# Designing a nanobody against a Bradyrhizobium Rap1a domain protein

A cysteine flanked by two prolines was the landmark of this site, in a loop near the end of the target, a Rap1a immunity protein domain-containing protein from Bradyrhizobium sp. STM 3843. Every structure and binding effect here was computed, not measured.

Target: MSARTFLDNYDKYGVPMQDFYEKMLGANENGMSWANAAIEVEGGVKLYCMPDSLALAPQQNVQILRQYVTDHPEHAKRPFGLVLLSALRETFPCPAGKRP

Starting nanobody: QVQLVESGGGLVQPGGSLRLSCAASGSDFKLSDHGWYRQAPGKQRELVAHIYANGIAAYADSVKGRFTISRDNAKNTVYLQMNSLKPEDTAVYYCNEELRERGRGGGYYVAETESWGQGTQVTVSS

Modelled complex:
């Protein structure tokens, strides 16, 4: 499912289906957050850096995806999980570290 | 130079509302992230709410559902709407602006400029 298709379906079907899409996107972000933690434990540079003291609402992952697709329409046909990762990296950049 | 001026603090009863404003000048406001922090006497300063340049807002658990951060790019102003105020919200509230210079390839920043206001007192008391 592309990011464009995800957003079109999210907008099309109303509140009960929107909750399902929000949970799907939230599960993707949660998996990415654990991958981030594993990278950091092994001494790597995290893929994105959200402040630990803040929490996002489930709807905000959808907002992040939508804003990124608006700003980068050429990426809209990519898988929604990959596009979400790119959007998280743009929204929450990490401090520069040594690059391999 | 970047200058941040907070206003809208004061004394309010529990359950009341206040709206804080932070007017910015001399900055790349639209490209910056903004936050509200607070510091109560004898406590460490804590981040309360943050709004990213793309409009995404995030909140500390202690204020989620009660506080709303927003901004007006035309007025270079950040707002904190504070509803259902409690005595534990009593603190000096500080506005913050962060400009992050992105590196090649994205996903990281190579420099950060951070600016602070002088603070505004919020007191929630009977």
């Amino acid at each position: 499912m592309s990011a464009r298709t995800f957003l079109d379906n999210y907008d099309k079907y109303g509140v009960p289906m929107q909750d399902f899409y929000e949970k799907m996107l939230g599960a993707n972000e949660n998996g990415m957050s654990w991958a981030n933690a594993a990278i950091e434990v092994e001494g790597g540079v995290k893929l994105y850096c959200m402040p630990d003291s803040l929490a996002l609402a489930p709807q905000q992952n959808v907002q992040i995806l939508r804003q990124y697709v608006t700003d980068h329409p050429e990426h809209a046909k990519r898988p929604f999980g990959l596009v979400l990762l790119s959007a998280l990296r743009e929204t929450f950049p990490c401090p520069a570290g040594k690059r391999p | 130079q970047v200058q941040l001026v907070e206003s809208g603090g004061g004394l309010v009863q529990p359950g009341g509302s206040l709206r804080l404003s932070c007017a910015a000048s001399g900055s790349d406001f639209k490209l910056s992230d903004h936050g509200w922090y607070r510091q109560a006497p004898g406590k460490q300063r804590e981040l309360v709410a943050h709004i990213y340049a793309n409009g995404i807002a995030a909140y500390a658990d202690s204020v989620k559902g009660r506080f709303t951060i927003s901004r007006d790019n035309a007025k270079n102003t950040v707002y904190l709407q504070m509803n259902s105020l409690k005595p534990e919200d009593t603190a000096v509230y500080y506005c913050n602006e962060e400009l992050r210079e992105r590196g090649r390839g994205g996903g990281y920043y190579v420099a950060e400029t951070e600016s602070w206001g002088q603070g505004t007192q919020v007191t929630v008391s009977s």

Numbering is sequential along each chain, with no antibody scheme. Initially, the binder's CDR3 lay along target Pro93, Cys94 and Pro95, while CDR2 reached from target Leu54 to Thr91. Each design was built on, and compared with, the best so far: the incumbent. Mutated residues are always the binder's, and their contacts the target's.

## Along the cysteine loop and CDR2

The first design changed arginine 100 to lysine and glycine 107 to serine. The arginine had grazed Pro93, and the glycine had made a backbone hydrogen bond with Cys94. The predicted grip loosened greatly, and no reliable pose emerged. Serine may have resisted a backbone shape that glycine allowed, though lysine could also have been responsible.

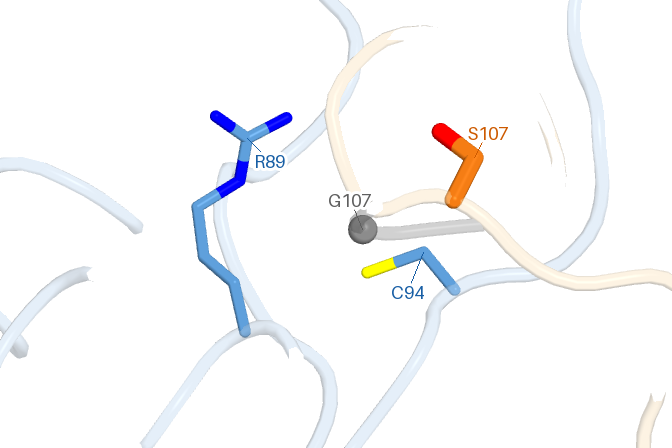
Glycine 107 to serine, overlaid on the earlier pose near target Arg89 and Cys94, with the old side chain gray, the new orange and target residues blue. The close-ups each come from a single predicted structure, whose polar contacts are dashed; the description keeps to bonds found in a majority of the models.

Next came tyrosine 59 to lysine and arginine 102 to glycine. The tyrosine had paired backbones with Ala55, while the arginine had hydrogen-bonded to the Glu90 backbone and rested on Pro93. Versus the incumbent, this design was predicted to bind worse, with its placement uncertain. Glycine could not have reproduced the arginine's side-chain contacts, a plausible cost.

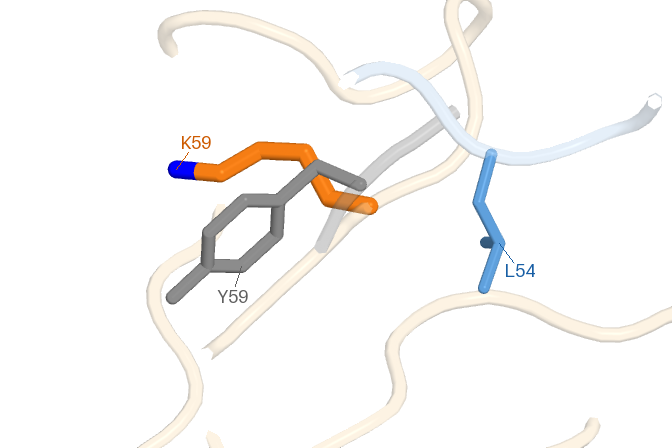
Tyrosine 59 to lysine, beside target Leu54.

Another design combined asparagine 54 to aspartate, glycine 55 to glutamate and glycine 107 to methionine. These had respectively hydrogen-bonded to Thr91, brushed Gln63 and paired with Cys94. The computed consequence was much weaker binding, without a convincing pose. Added negative charge near target Glu90, or bulk replacing either glycine, might explain it.

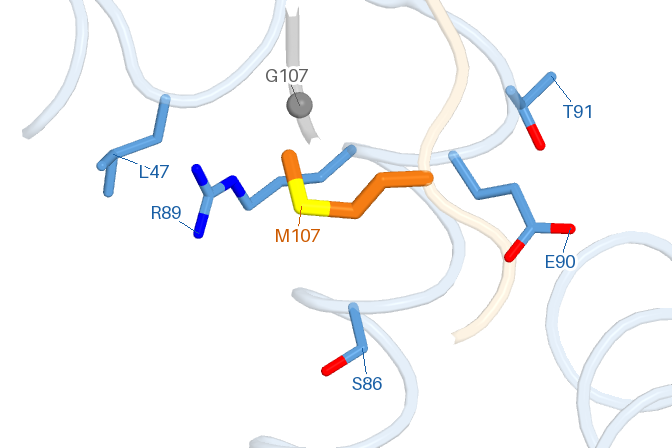
Glycine 107 to methionine, overlaid on the earlier pose near target Arg89, Glu90 and Thr91.

Tyrosine 52 to histidine came with glycine 55 to aspartate and alanine 57 to valine. The tyrosine had covered Thr91 and Phe92, the glycine had brushed Gln63, and the alanine's backbone had bonded to Gln60. In prediction, the set badly underperformed the incumbent and found no clear pose. Histidine perhaps offered Phe92 too little nonpolar surface.

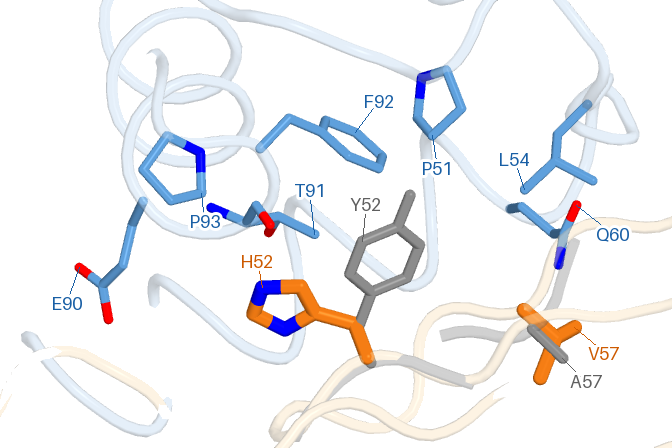
Tyrosine 52 to histidine and alanine 57 to valine, overlaid on the earlier pose near target Gln60, Thr91 and Phe92.

## Where CDR2 met the helices

Asparagine 54 to arginine was paired with alanine 58 to leucine, at positions that had bonded to Thr91 and touched Leu54. Predicted binding moved upward, making this the incumbent. Arginine formed salt bridges with Asp71 and Glu90 and bonded to the Gln67 backbone, while leucine reached Pro51. The pose shifted, pulling binder Leu47 and His50 off target Leu54. Either charge pairing or nonpolar packing could have supplied the gain.

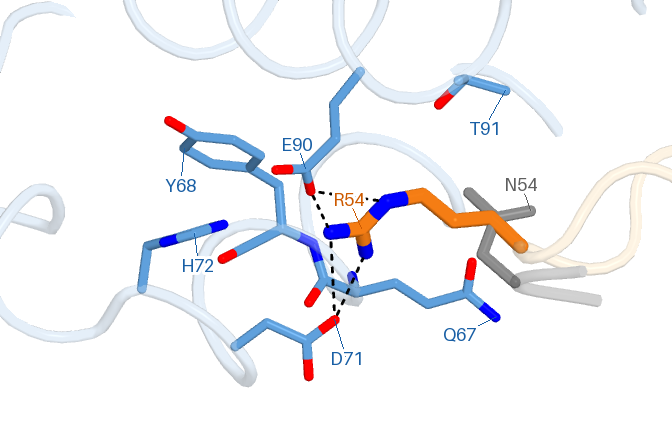
Asparagine 54 to arginine, among target Gln67, Asp71, Glu90 and Thr91.

The binder was then altered by tyrosine 52 to asparagine, arginine 54 to leucine, glycine 103 to aspartate and glycine 107 to serine. The tyrosine had covered Pro51, Phe92 and Pro93, and the arginine had held its salt bridges; Gly103 had lacked steady contact and Gly107 had skimmed Arg89. The modelled grip loosened sharply, leaving no dependable pose. Losing both the ring and the charge probably hurt.

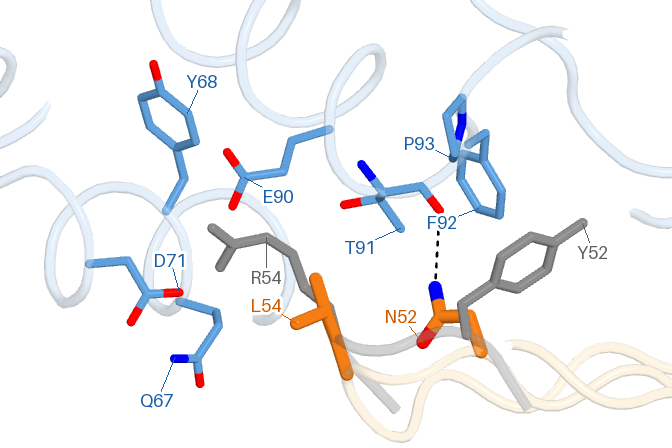
Arginine 54 to leucine and tyrosine 52 to asparagine, near target Asp71, Glu90 and Phe92.

Arginine 54 to asparagine, replacing the partner of Asp71 and Glu90, came with alanine 111 to proline, at a position without steady contact. This was predicted to bind far worse than the incumbent. In the shifted pose, asparagine only grazed Thr91, proline found no partner, and binder Arg100 lost a bond to the Thr91 backbone. The weakened hold around Thr91 may have mattered.

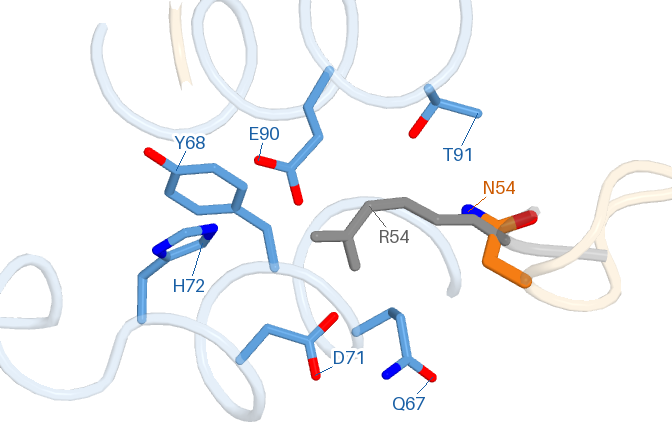
Arginine 54 to asparagine, near target Asp71, Glu90 and Thr91.

The same arginine 54 to asparagine mutation was then joined by aspartate 28 to asparagine and glycine 103 to aspartate, neither position having had steady contact. The predicted consequence was stronger binding, and all three were carried forward. The pose shifted again: Asn54 hydrogen-bonded to Thr91 and leaned on Gln67, Asp103 brushed Arg99, and Asn28 stayed clear. The salt bridges were evidently dispensable, and asparagine's value seemed to depend on its surroundings.

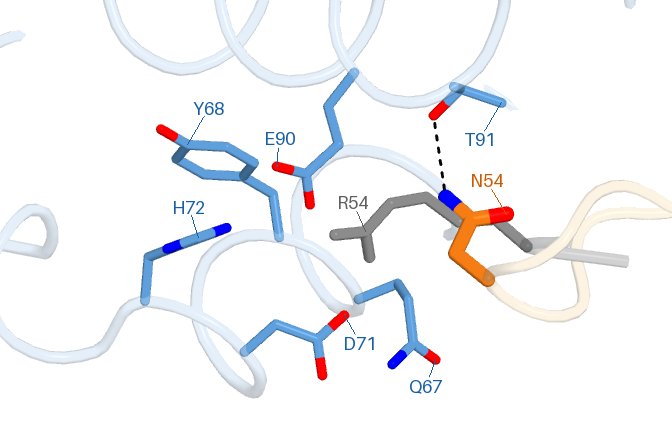
Arginine 54 to asparagine, with target Gln67, Glu90 and Thr91.

## Around the target's prolines

One design combined tyrosine 59 to tryptophan, aspartate 103 to glutamine, tyrosine 108 to asparagine and tyrosine 109 to tryptophan. The first two had brushed Leu54 and Arg99 respectively. Tyr108 had covered Glu90 and Pro93 and paired with Cys94, while Tyr109 had met Ala96 and Arg99. The set was computed to fall far below the incumbent, with no settled pose. Aromatic rings pack well against proline, so removing one at 108 was a plausible cause.

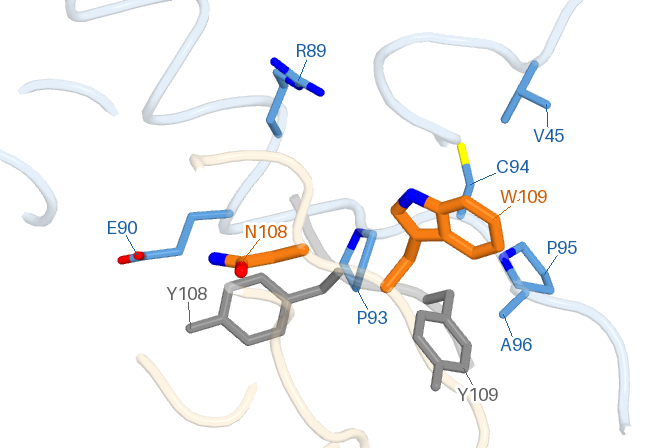
Tyrosine 109 to tryptophan and tyrosine 108 to asparagine, along target Pro93, Cys94 and Ala96.

Next were aspartate 33 to threonine, tyrosine 52 to histidine, leucine 58 to valine and tyrosine 108 to isoleucine. The aspartate had grazed Pro93, which both tyrosines had covered; the leucine had nestled among Pro51, Leu54, Leu56 and Phe92. Modelled binding moved steeply downward, and the pose was unresolved. Smaller side chains probably left these nonpolar surfaces underfilled.

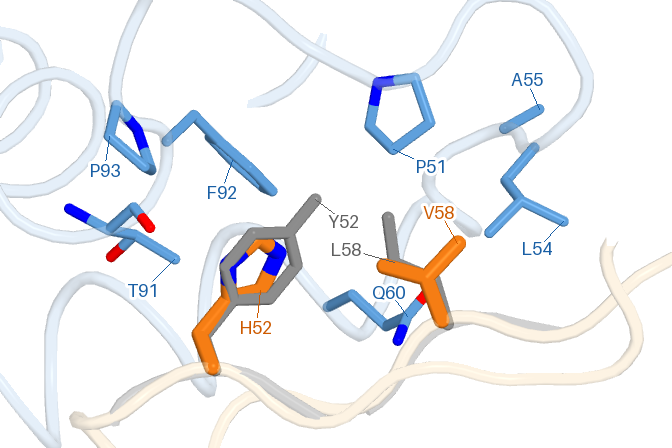
Leucine 58 to valine and tyrosine 52 to histidine, overlaid on the earlier pose near target Pro51, Leu54 and Phe92.

Glycine 107 to tyrosine replaced a residue skimming Arg89, and threonine 113 to leucine one with no steady partner. The predicted grip loosened. The new ring lay on Glu90 and Pro93, Leu113 stayed clear, and binder Tyr109 paired with Cys94. However, binder Gly105 lost its bond to Arg89 and Tyr52 left Pro93, perhaps outweighing the gains.

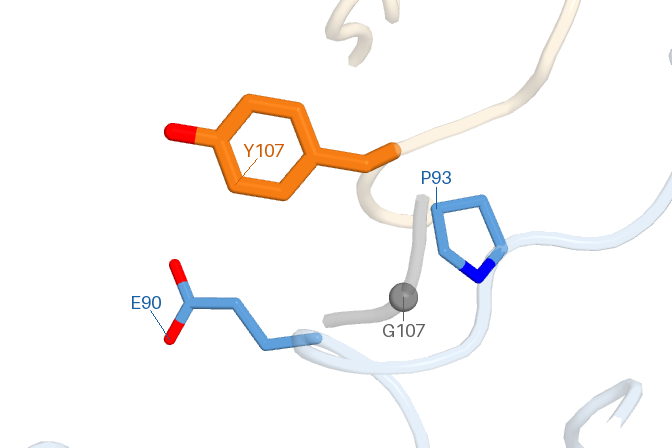
Glycine 107 to tyrosine near target Glu90 and Pro93, with the old binder overlaid on the new pose.

Glycine 107 to tyrosine, again at the Arg89 contact, was next paired with valine 110 to threonine. The valine had touched Pro93 and paired backbones with Cys94 and Ala96. Versus the incumbent, this was predicted to bind much worse. Tyr107 sat as before, but threonine only brushed Ala96, whose backbone now paired with binder Tyr109. A polar side chain may have suited the rearranged loop poorly.

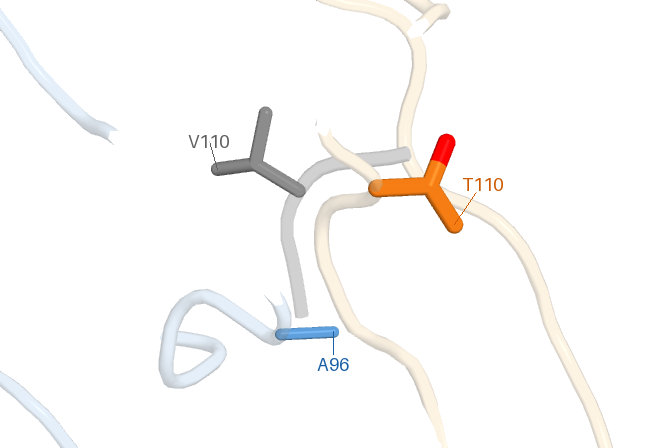
Valine 110 to threonine near target Ala96, with the old binder overlaid on the new pose.

Histidine 50 to leucine and tyrosine 59 to isoleucine, both at positions grazing Leu54, accompanied tyrosine 52 to valine and tyrosine 108 to tryptophan. Tyr52 had spanned Pro51 and Thr91 through Pro93; Tyr108 had met Glu90, Pro93 and Cys94. The computed consequence was weakened binding. Leu50 gained Pro51 and Leu54, but Val52 kept only Phe92 and Trp108 only Pro93, likely a poor trade.

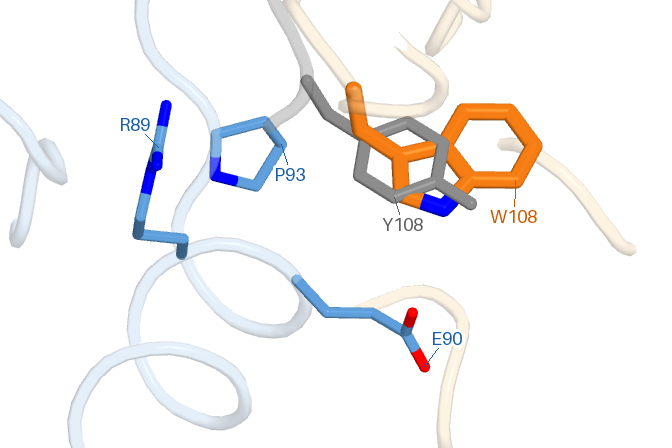
Tyrosine 108 to tryptophan, near target Arg89, Glu90 and Pro93.

Then came alanine 53 to threonine, glutamate 98 to arginine, glycine 107 to tyrosine and alanine 111 to proline. Only the glycine had touched the target, lightly, at Arg89. The set outperformed the incumbent in prediction and replaced it. Tyr107 rested on Glu90, Pro111 met Pro95, and binder Tyr109 covered Pro93 and paired with Cys94; Thr53 and Arg98 made no steady contact. Proline may have steadied this loop arrangement, but both it and Tyr107 had appeared in losing designs, so neither earned the credit alone.

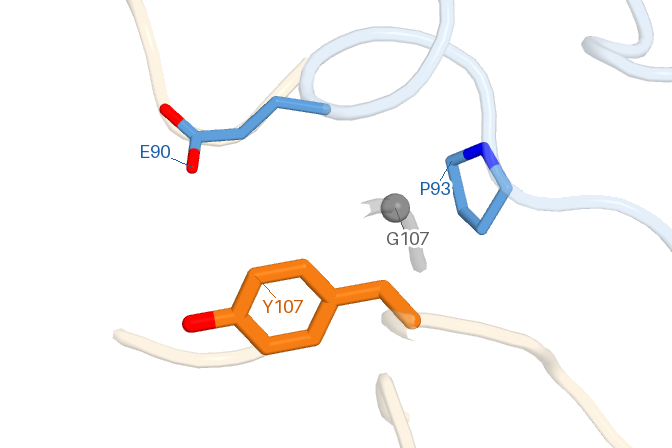
Glycine 107 to tyrosine near target Glu90 and Pro93, with the old binder overlaid on the new pose.

## Across Thr91 and Phe92

Tyrosine 52 to isoleucine, leucine 58 to aspartate, arginine 100 to lysine and tyrosine 109 to phenylalanine followed. Tyr52 had covered Thr91 and Phe92, Leu58 its nonpolar patch, and Tyr109 Pro93 through Pro95; Arg100 had bonded to the Glu90 and Thr91 backbones. Predicted binding dropped steeply, with no trustworthy pose. Burying aspartate among nonpolar residues was one likely penalty.

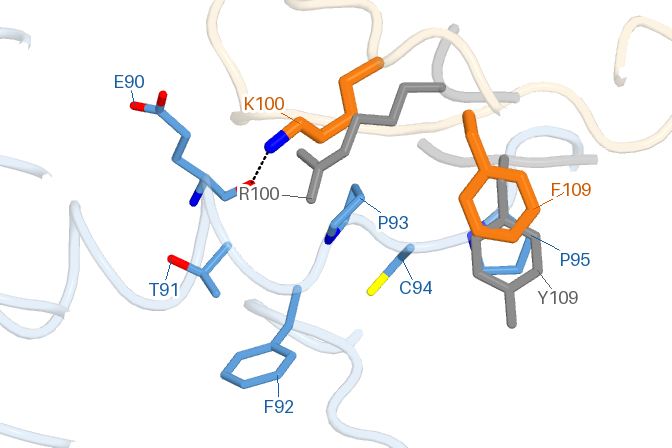
Tyrosine 109 to phenylalanine and arginine 100 to lysine, along target Glu90 through Pro95.

Another design carried isoleucine 56 to leucine, arginine 100 to glycine, tyrosine 108 to glutamine and tyrosine 109 to glutamine. The isoleucine had touched Gln63, Ile64 and Thr91, while the others had lined the stretch from Glu90 to Ala96. The modelled grip loosened greatly, and placement was uncertain. CDR3 had probably lost too much packing and hydrogen bonding.

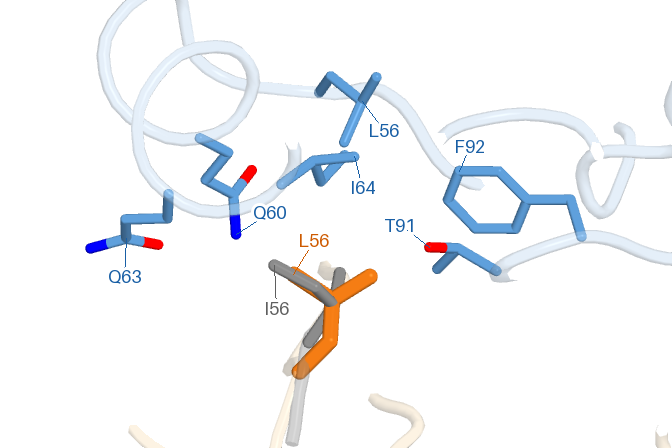
Isoleucine 56 to leucine, among target Gln63, Ile64 and Thr91.

Tyrosine 52 to phenylalanine, isoleucine 56 to histidine and threonine 113 to asparagine changed a Phe92 contact, an Ile64 contact and a position with no steady partner. This was predicted to bind far worse than the incumbent, without a clear pose. Histidine may have fitted poorly against Ile64, though the missing tyrosine hydroxyl could also have mattered.

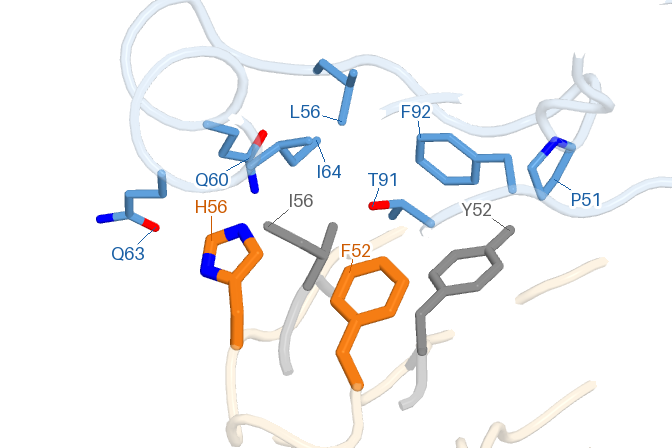
Isoleucine 56 to histidine and tyrosine 52 to phenylalanine, near target Ile64, Thr91 and Phe92.

Tyrosine 52 to methionine came with arginine 100 to serine, tyrosine 109 to tryptophan and proline 111 to alanine. Together the old residues had covered Glu90 through Ala96. The computed consequence was greatly weakened binding and no reliable pose. Serine probably could not reach the backbone oxygens that arginine had held, though any of these mutations could have contributed.

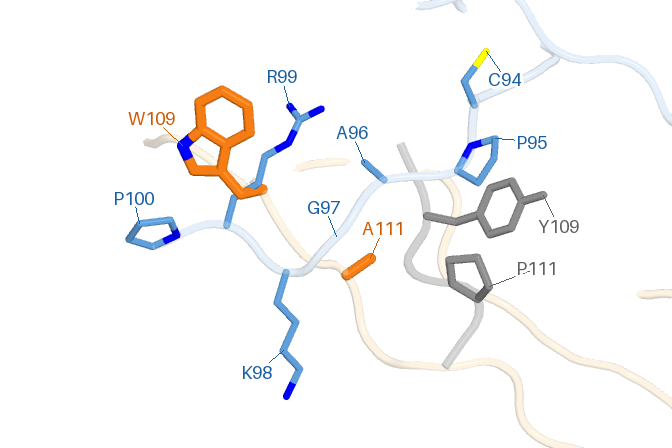
Tyrosine 109 to tryptophan and proline 111 to alanine, overlaid on the earlier pose near target Cys94, Pro95 and Ala96.

## The whole interface

The best design was the one that introduced Thr53, Arg98, Tyr107 and Pro111, retaining the earlier Asn28, Leu58 and Asp103. It had a confidently modelled interface and far better predicted binding than the start.

Final nanobody: QVQLVESGGGLVQPGGSLRLSCAASGSNFKLSDHGWYRQAPGKQRELVAHIYTNGIALYADSVKGRFTISRDNAKNTVYLQMNSLKPEDTAVYYCNERLRERDRGGYYYVPETESWGQGTQVTVSS

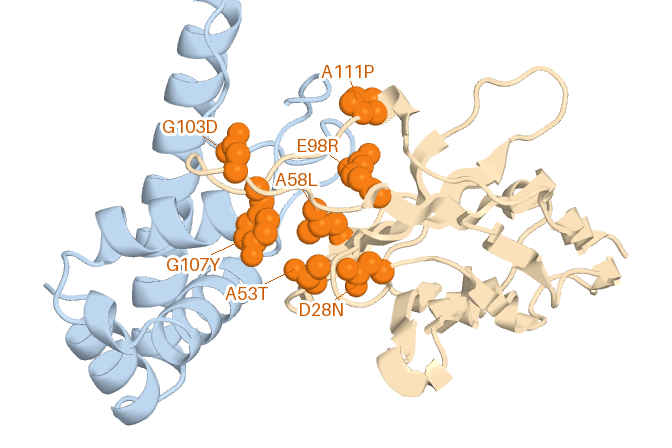
The final complex, target pale blue and binder pale orange, with side chains differing from the start as orange spheres.

In CDR2, the predictions favored tyrosine at 52 over target Thr91 and Phe92, isoleucine at 56 against Ile64, and leucine at 58 in the patch around Pro51 and Leu54, which framework Leu47 also touched. Binder Asn54 supplied a hydrogen bond to Thr91, and the Ala57 backbone one to Gln60.

In CDR3, they favored arginine at 100 for the Glu90 and Thr91 backbones, and tyrosine at 109 lying along the prolines, its backbone paired with Cys94 and Ala96. Binder Tyr107, Tyr108 and Pro111 added packing on Glu90, Ala96 and Pro95 respectively.

Mutations always came in groups, so the cautions are tentative. The predictions argued against shrinking or charging the nonpolar CDR2 contacts, putting an acid at 55, and replacing binder Tyr52, Arg100, Tyr108 or Tyr109, even with similar side chains.